Scientist: The site includes a tryptophan on a loop near the start of the target, a NUDIX hydrolase from the DPANN group. We begin with a 94-residue minibinder.

Target: MNPIKWIPGKEYKRIFGQVPRVTADLVILNNKREVLLSKRDIPPHAGSWHLPGGMVRRGERVAQAALRIGKAETGLKIKLENCAGLFDSPNRVPRMHDITLVFRAKIIGGKVKGSWQGQEMRFFNTRKLPRMFFEHNKEVEITNKRSAGKQGQFYWKD

Starting binder: GKIKFDESGFNERVLRALRRIARRIEEAVDKDVSDIFAVRLYGVDDDVMEKVIAALEQMIADVDFSVTTYIELEIDYDKVTVEIKKLSDMEKEQ

In silico complex, binder last:
Amino acid sequence: MNPIKWIPGKEYKRIFGQVPRVTADLVILNNKREVLLSKRDIPPHAGSWHLPGGMVRRGERVAQAALRIGKAETGLKIKLENCAGLFDSPNRVPRMHDITLVFRAKIIGGKVKGSWQGQEMRFFNTRKLPRMFFEHNKEVEITNKRSAGKQGQFYWKD
Amino acid sequence: GKIKFDESGFNERVLRALRRIARRIEEAVDKDVSDIFAVRLYGVDDDVMEKVIAALEQMIADVDFSVTTYIELEIDYDKVTVEIKKLSDMEKEQ
Repeated sequence: MNPIKWIPGKEYKRIFGQVPRVTADLVILNNKREVLLSKRDIPPHAGSWHLPGGMVRRGERVAQAALRIGKAETGLKIKLENCAGLFDSPNRVPRMHDITLVFRAKIIGGKVKGSWQGQEMRFFNTRKLPRMFFEHNKEVEITNKRSAGKQGQFYWKD
Repeated sequence: GKIKFDESGFNERVLRALRRIARRIEEAVDKDVSDIFAVRLYGVDDDVMEKVIAALEQMIADVDFSVTTYIELEIDYDKVTVEIKKLSDMEKEQ
């Protein structure tokens, strides 16, 4: 088994220039209902804040991906509360199309001390967000809405 | 034990990321625990990525744990997720 799993950049761009990526983003809330964000330090979009997120792997359930991403990118133990929706982002990065599942989560273990593995992280009031990466502000917004009884979280509506 | 790799040929950001990966692998092995963490690389092209791959292989060559690294792209080679599992945990999952 190859312990280093990667797709060379040309092949990656070829594949995902033809089909969308499936990703999961996490809206992790503390007891004050503030969202945890990470800061991007370099171009493009330097200085913008983003949600923890990443690709869903082949053979991985989307909830498993969200839990893996939360632990890997924040060091926190989280509990998923729901999947708040799906975002269709046909130009999230140059020549790539993302379909993103947005999960709301709460912290059940660990603490954030301003950074994780060199990445600056802070909690923000969801109604006073900083400058956000792409459409991450809209991803946070949908987790604030009351949707009990309105959704199959995995349904698409016209 | 100390985990080492050829540090030549990297800019400072990439080198700090690789040293962080090595330190976290060493810590997990020393504490005899499973772990998972992601580190951002930023600004790595294909030539540098080949050197990154070689460094990762050097870090894990003699480690008595199952160490798997995933290199992911959002904008460039910008994230490495490292999964460290104790061999006993893998046997129970099978």

Colleague: Every structure and binding outcome here is computed, not measured. That tryptophan is the target's Trp6. The binder's second helix packs against it, while its second strand pairs with the backbone alongside.

Scientist: Are Asp46Arg and Ile75Val likely to harm binding?

Colleague: No, the prediction is neutral, so the starting design remains the baseline. In the second helix, Asp46 only grazes the target's Gly9 and Lys10, and arginine rests against Lys10 without evident benefit. Loop position 75 makes no lasting contact with either side chain.

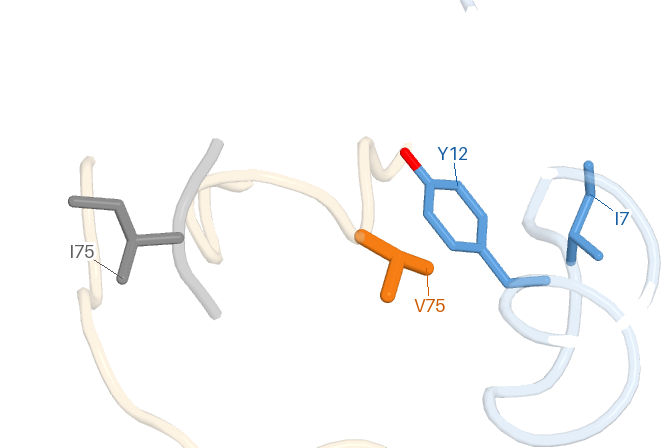
Ile75Val near the target's Ile7 and Tyr12, with the old side chain gray, the new one orange and target residues blue. In every panel, a dashed line is a polar contact in that particular model; some don't hold up in repeat predictions, and the text doesn't count them.

Scientist: What's the verdict on Phe37Leu with Tyr70Asp?

Colleague: Unfavorable: much weaker predicted binding, with no reliable pose. Phe37, in the first strand, lies against the target's Gln117, and Tyr70, in the second, against its Lys5 and Arg57. Losing the rings may cost packing or destabilize the binder's sheet, but neither mutation can be singled out.

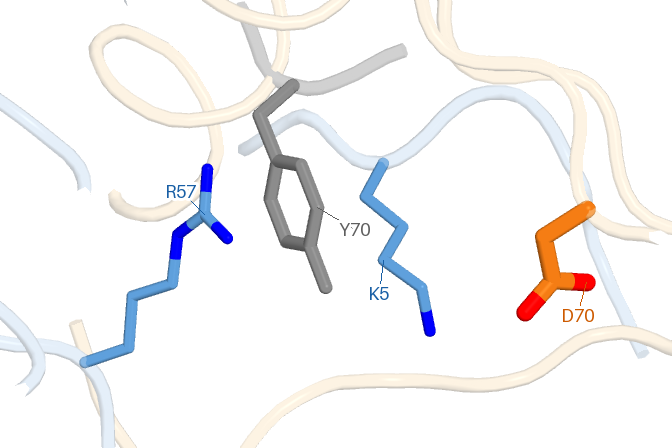
Tyr70Asp with the target's Lys5 and Arg57.

Scientist: What consequence do Arg13Phe and Val39Ser have?

Colleague: Predicted binding becomes far weaker, and the docking is uncertain. Arg13, in the first helix, touches the target's Ile42, while Val39, in the first strand, just brushes Gln117. Such light contacts hardly explain the loss. Serine may support the strand less well than valine.

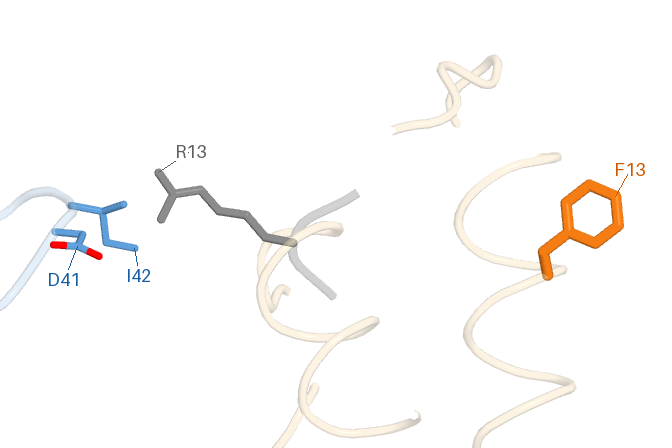
Arg13Phe with the target's Asp41 and Ile42.

Scientist: What's the likely effect of Asp46Ser and Tyr70Trp?

Colleague: Likely no real change, and the baseline stays. Neither new residue holds a contact with the target. Tyr70's packing on Lys5 and Arg57 therefore seems dispensable, at least when another aromatic takes its place.

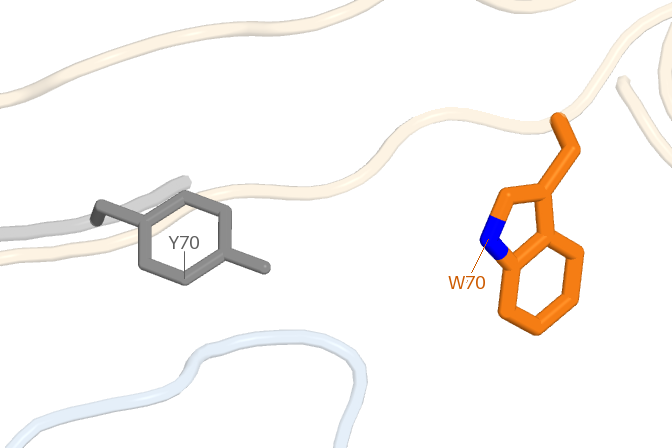
Tyr70Trp, with no target residue close enough to draw.

Scientist: If you tried Tyr42Asp and Tyr77His, what would you anticipate?

Colleague: A steep predicted decline, with no dependable pose. Both are loop positions. Tyr77 has no regular partner, but Tyr42 packs on the target's Arg40 and Ile42 and hydrogen-bonds to Gln119. Aspartate lacks that reach and surface, which makes it the likelier cause, though the pair leaves this unproven.

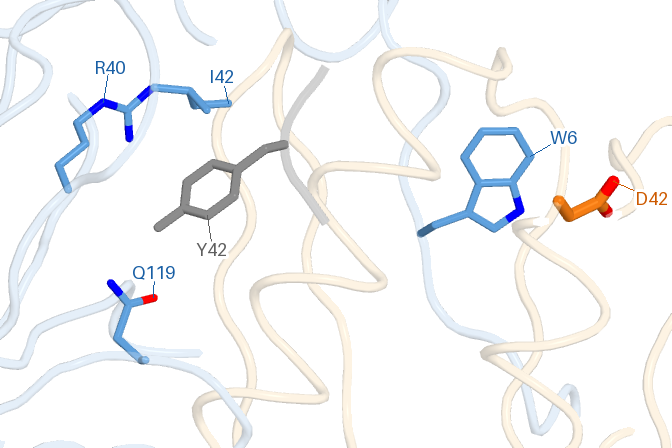
Tyr42Asp with the target's Trp6, Arg40, Ile42 and Gln119.

Scientist: After Arg40Met and Asp46Asn, does binding go down?

Colleague: Yes, the prediction drops sharply, and the binder finds no convincing placement. Its Arg40, in the first strand, packs on the target's His50 and forms a salt bridge with Glu73. Methionine offers neither the charge nor comparable hydrogen bonds. Since position 46 has tolerated other changes, I suspect the missing arginine.

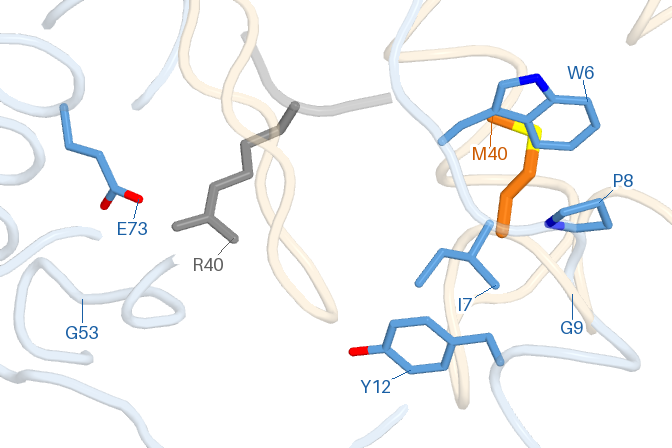
Arg40Met with target residues including Trp6, Tyr12, Gly53 and Glu73.

Scientist: Are Arg24Phe and Ile36Glu likely to be harmful?

Colleague: Yes, likely very harmful, leaving no trustworthy pose. Arg24, in the first helix, lies against the target's Trp116 and Gln117. Ile36, in the first strand, packs on a target helix at Arg68, Lys71 and Ala72. Despite the positive charges there, that patch may prefer a nonpolar partner. Phenylalanine could also be responsible.

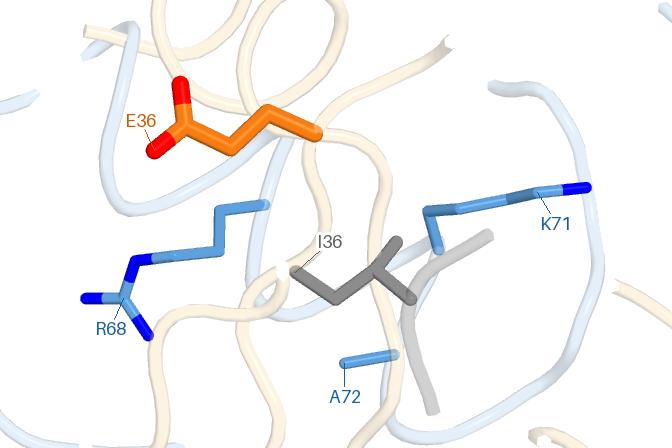
Ile36Glu with the target's Arg68, Lys71 and Ala72.

Scientist: What's the verdict on Ile36Leu with Glu74Trp?

Colleague: Favorable: stronger predicted binding, and this becomes the baseline. Leucine keeps isoleucine's packing on the target helix. In a binder loop, Glu74 scarcely reaches the target's Arg21, whereas tryptophan lies against Lys5 and Arg57. An indole suits those long, positively charged side chains and plausibly contributes, although the mutations aren't separated.

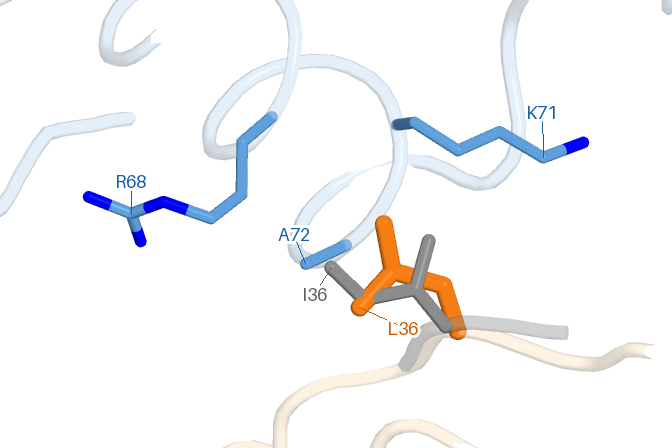
Ile36Leu with the target's Arg68, Lys71 and Ala72.

Scientist: What consequence do Arg13Leu and Ala38Met have?

Colleague: Essentially none is predicted, so neither is kept. Leucine gives up the contact with the target's Ile42. In the first strand, methionine retains Ala38's backbone hydrogen bond to the target's Ala72 and adds packing on Glu73. The binder's Arg40, however, loses its salt bridge to Glu73, so gains and losses may cancel.

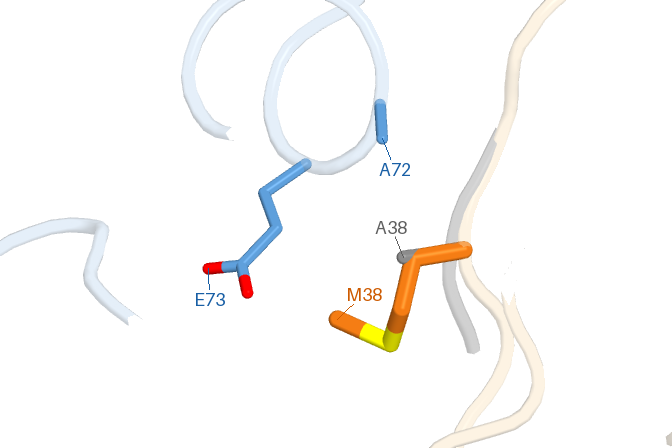
Ala38Met with the target's Ala72 and Glu73.

Scientist: What's the likely effect of Arg24Asn and Ile53Val?

Colleague: Likely a gain in binding, and both enter the baseline. Where arginine only leans on the target's Gln117, asparagine hydrogen-bonds to it, as two amides readily can. Valine, in the second helix, preserves isoleucine's packing on Trp6. The binder's Asp46 also gains a salt bridge to the target's Lys13, so the benefit may be distributed.

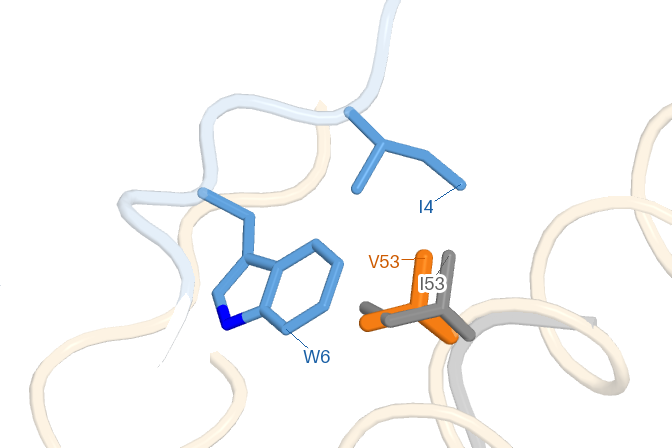
Ile53Val with the target's Ile4 and Trp6.

Scientist: What would you anticipate from Arg13Glu and Ala38Tyr?

Colleague: A large predicted decline. In this baseline, Arg13 forms a salt bridge with the target's Asp41, which glutamate cannot replace. Tyrosine reaches the target's Glu73, Ser115 and Gln119, but the backbone bond to Ala72 disappears, and the binder's Arg20, Asn24 and Phe37 lose hold of Gln117. Perhaps the ring crowds a spot that accommodates flexible methionine.

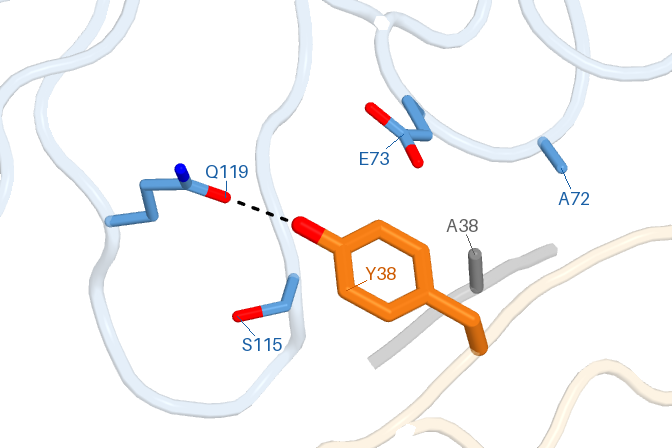
Ala38Tyr with the target's Ala72, Glu73, Ser115 and Gln119.

Scientist: After Thr69Ile and Leu73Tyr, does binding go down?

Colleague: No, it is predicted to go up, giving a new baseline with a shifted pose. Both sit in the second strand. Beforehand, Leu73 pairs with the backbone of the target's Pro3 and Lys5, and Thr69 has no stable contact. Now Ile69 does that pairing and packs on Ile4. Tyr73 makes backbone hydrogen bonds to the target's Tyr12 and Arg21 and packs on Tyr12 and Met96. Together they seem to favor an alignment that engages both ends of the strand.

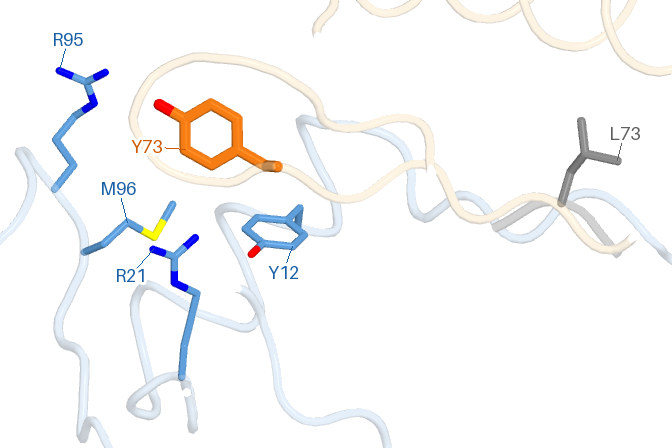
Leu73Tyr with the target's Tyr12, Arg21, Arg95 and Met96.

Scientist: Are Asn24Phe and Lys79Met likely to hurt binding?

Colleague: Yes, likely harmful, so the baseline holds. Phenylalanine loses the hydrogen bond to the target's Gln117, and other binder contacts there fall away. Lys79, in the third strand, forms a salt bridge with the target's Glu73 and hydrogen-bonds to the backbone of Gly53. Methionine keeps only the packing on Glu73. Either polar loss could matter.

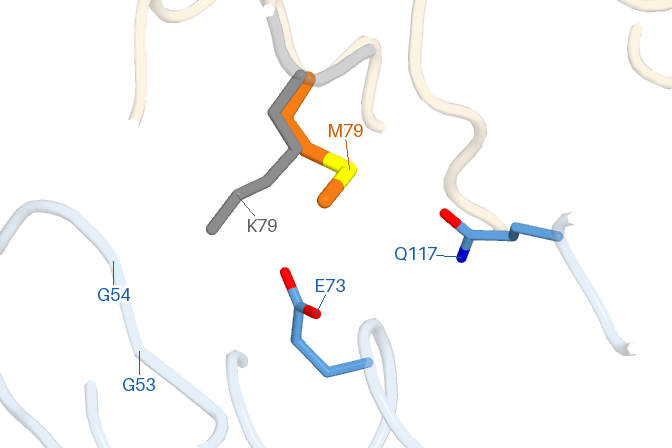
Lys79Met with the target's Gly53, Gly54, Glu73 and Gln117.

Scientist: What's the verdict on Glu72Lys with Glu83Ala?

Colleague: Unfavorable: far weaker predicted binding, and the pose moves. These glutamates, in the second and third strands, both form salt bridges with the target's Arg57. Alanine drops its contact, and lysine puts a like charge beside the arginine. Turning attraction into repulsion probably explains the decline.

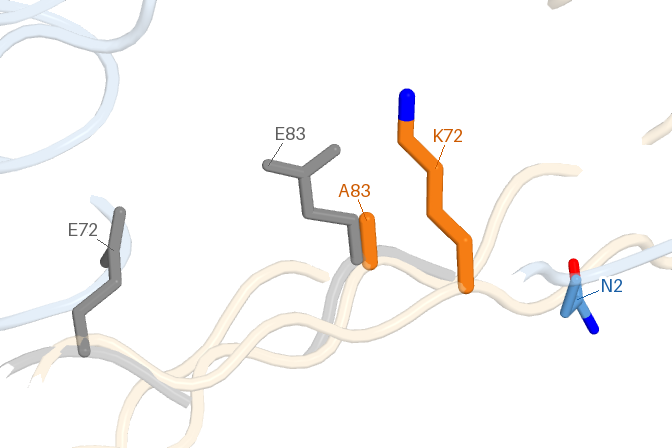
Glu72Lys and Glu83Ala, with the target's Asn2.

Scientist: What consequence do Tyr70Phe and Ile75Leu have?

Colleague: Predicted binding is about unchanged, and the baseline stays. Phenylalanine packs on the target's Lys5 and Arg57 as tyrosine does, suggesting the hydroxyl adds little. Position 75 now lies at the interface, where leucine keeps isoleucine's backbone bond to the target's Arg40 and its packing on His50, but loses Phe133.

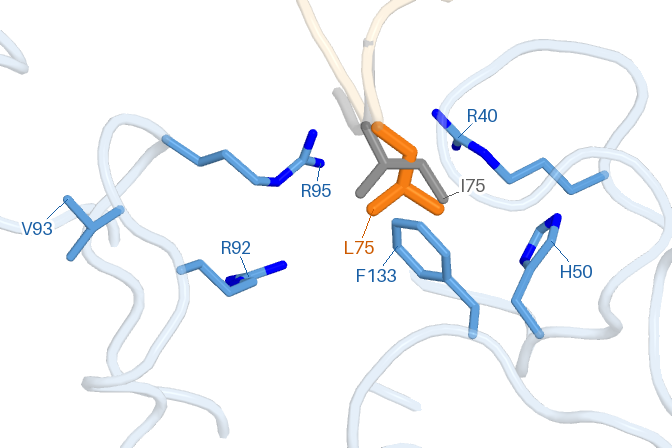
Ile75Leu with target residues including Arg40, His50 and Phe133.

Scientist: Which design is best overall?

Colleague: The one carrying Arg24Asn, Ile36Leu, Ile53Val, Thr69Ile, Leu73Tyr and Glu74Trp. It is predicted to bind far better than the start, with a confidently modelled interface.

Final binder: GKIKFDESGFNERVLRALRRIARNIEEAVDKDVSDLFAVRLYGVDDDVMEKVVAALEQMIADVDFSVTIYIEYWIDYDKVTVEIKKLSDMEKEQ

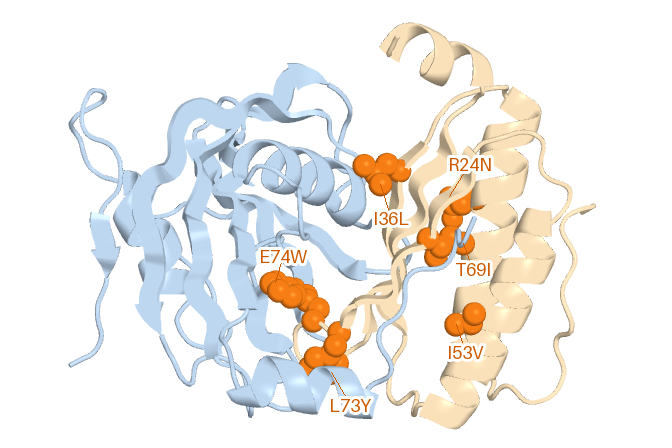
The final complex, with the target pale blue, the binder pale orange and side chains that differ from the start as orange spheres.

Scientist: So what does this target want from a binder?

Colleague: The predictions favor a strand that pairs with the target's Pro3 and Lys5 through binder positions 69 and 71, with nonpolar Met49, Val53, Ile69 and Ile71 covering the target's Ile4 and Trp6. Aromatics at binder positions 73 and 74 extend the interface: tyrosine against the target's Tyr12 and Met96, and tryptophan, in the final pose, against Arg21, Thr23 and Gly53 through Met55. An aliphatic residue at binder position 36 suits the target helix, and position 38 should preserve its backbone bond to Ala72.

Around that packing, they favor matched polar partners: the binder's Asn24 for Gln117, Arg40 for Ser38, His50 and Gln119, Tyr42 for Gln119, Lys79 for Glu73, and glutamates at 72 and 83 for Arg57. They disfavor positive charge beside the target's Arg57, rings at binder positions 24 and 38, acids at 36, 42 and 70, and methionine at 40 or 79. Because the mutations come in pairs, each single-position preference remains an inference.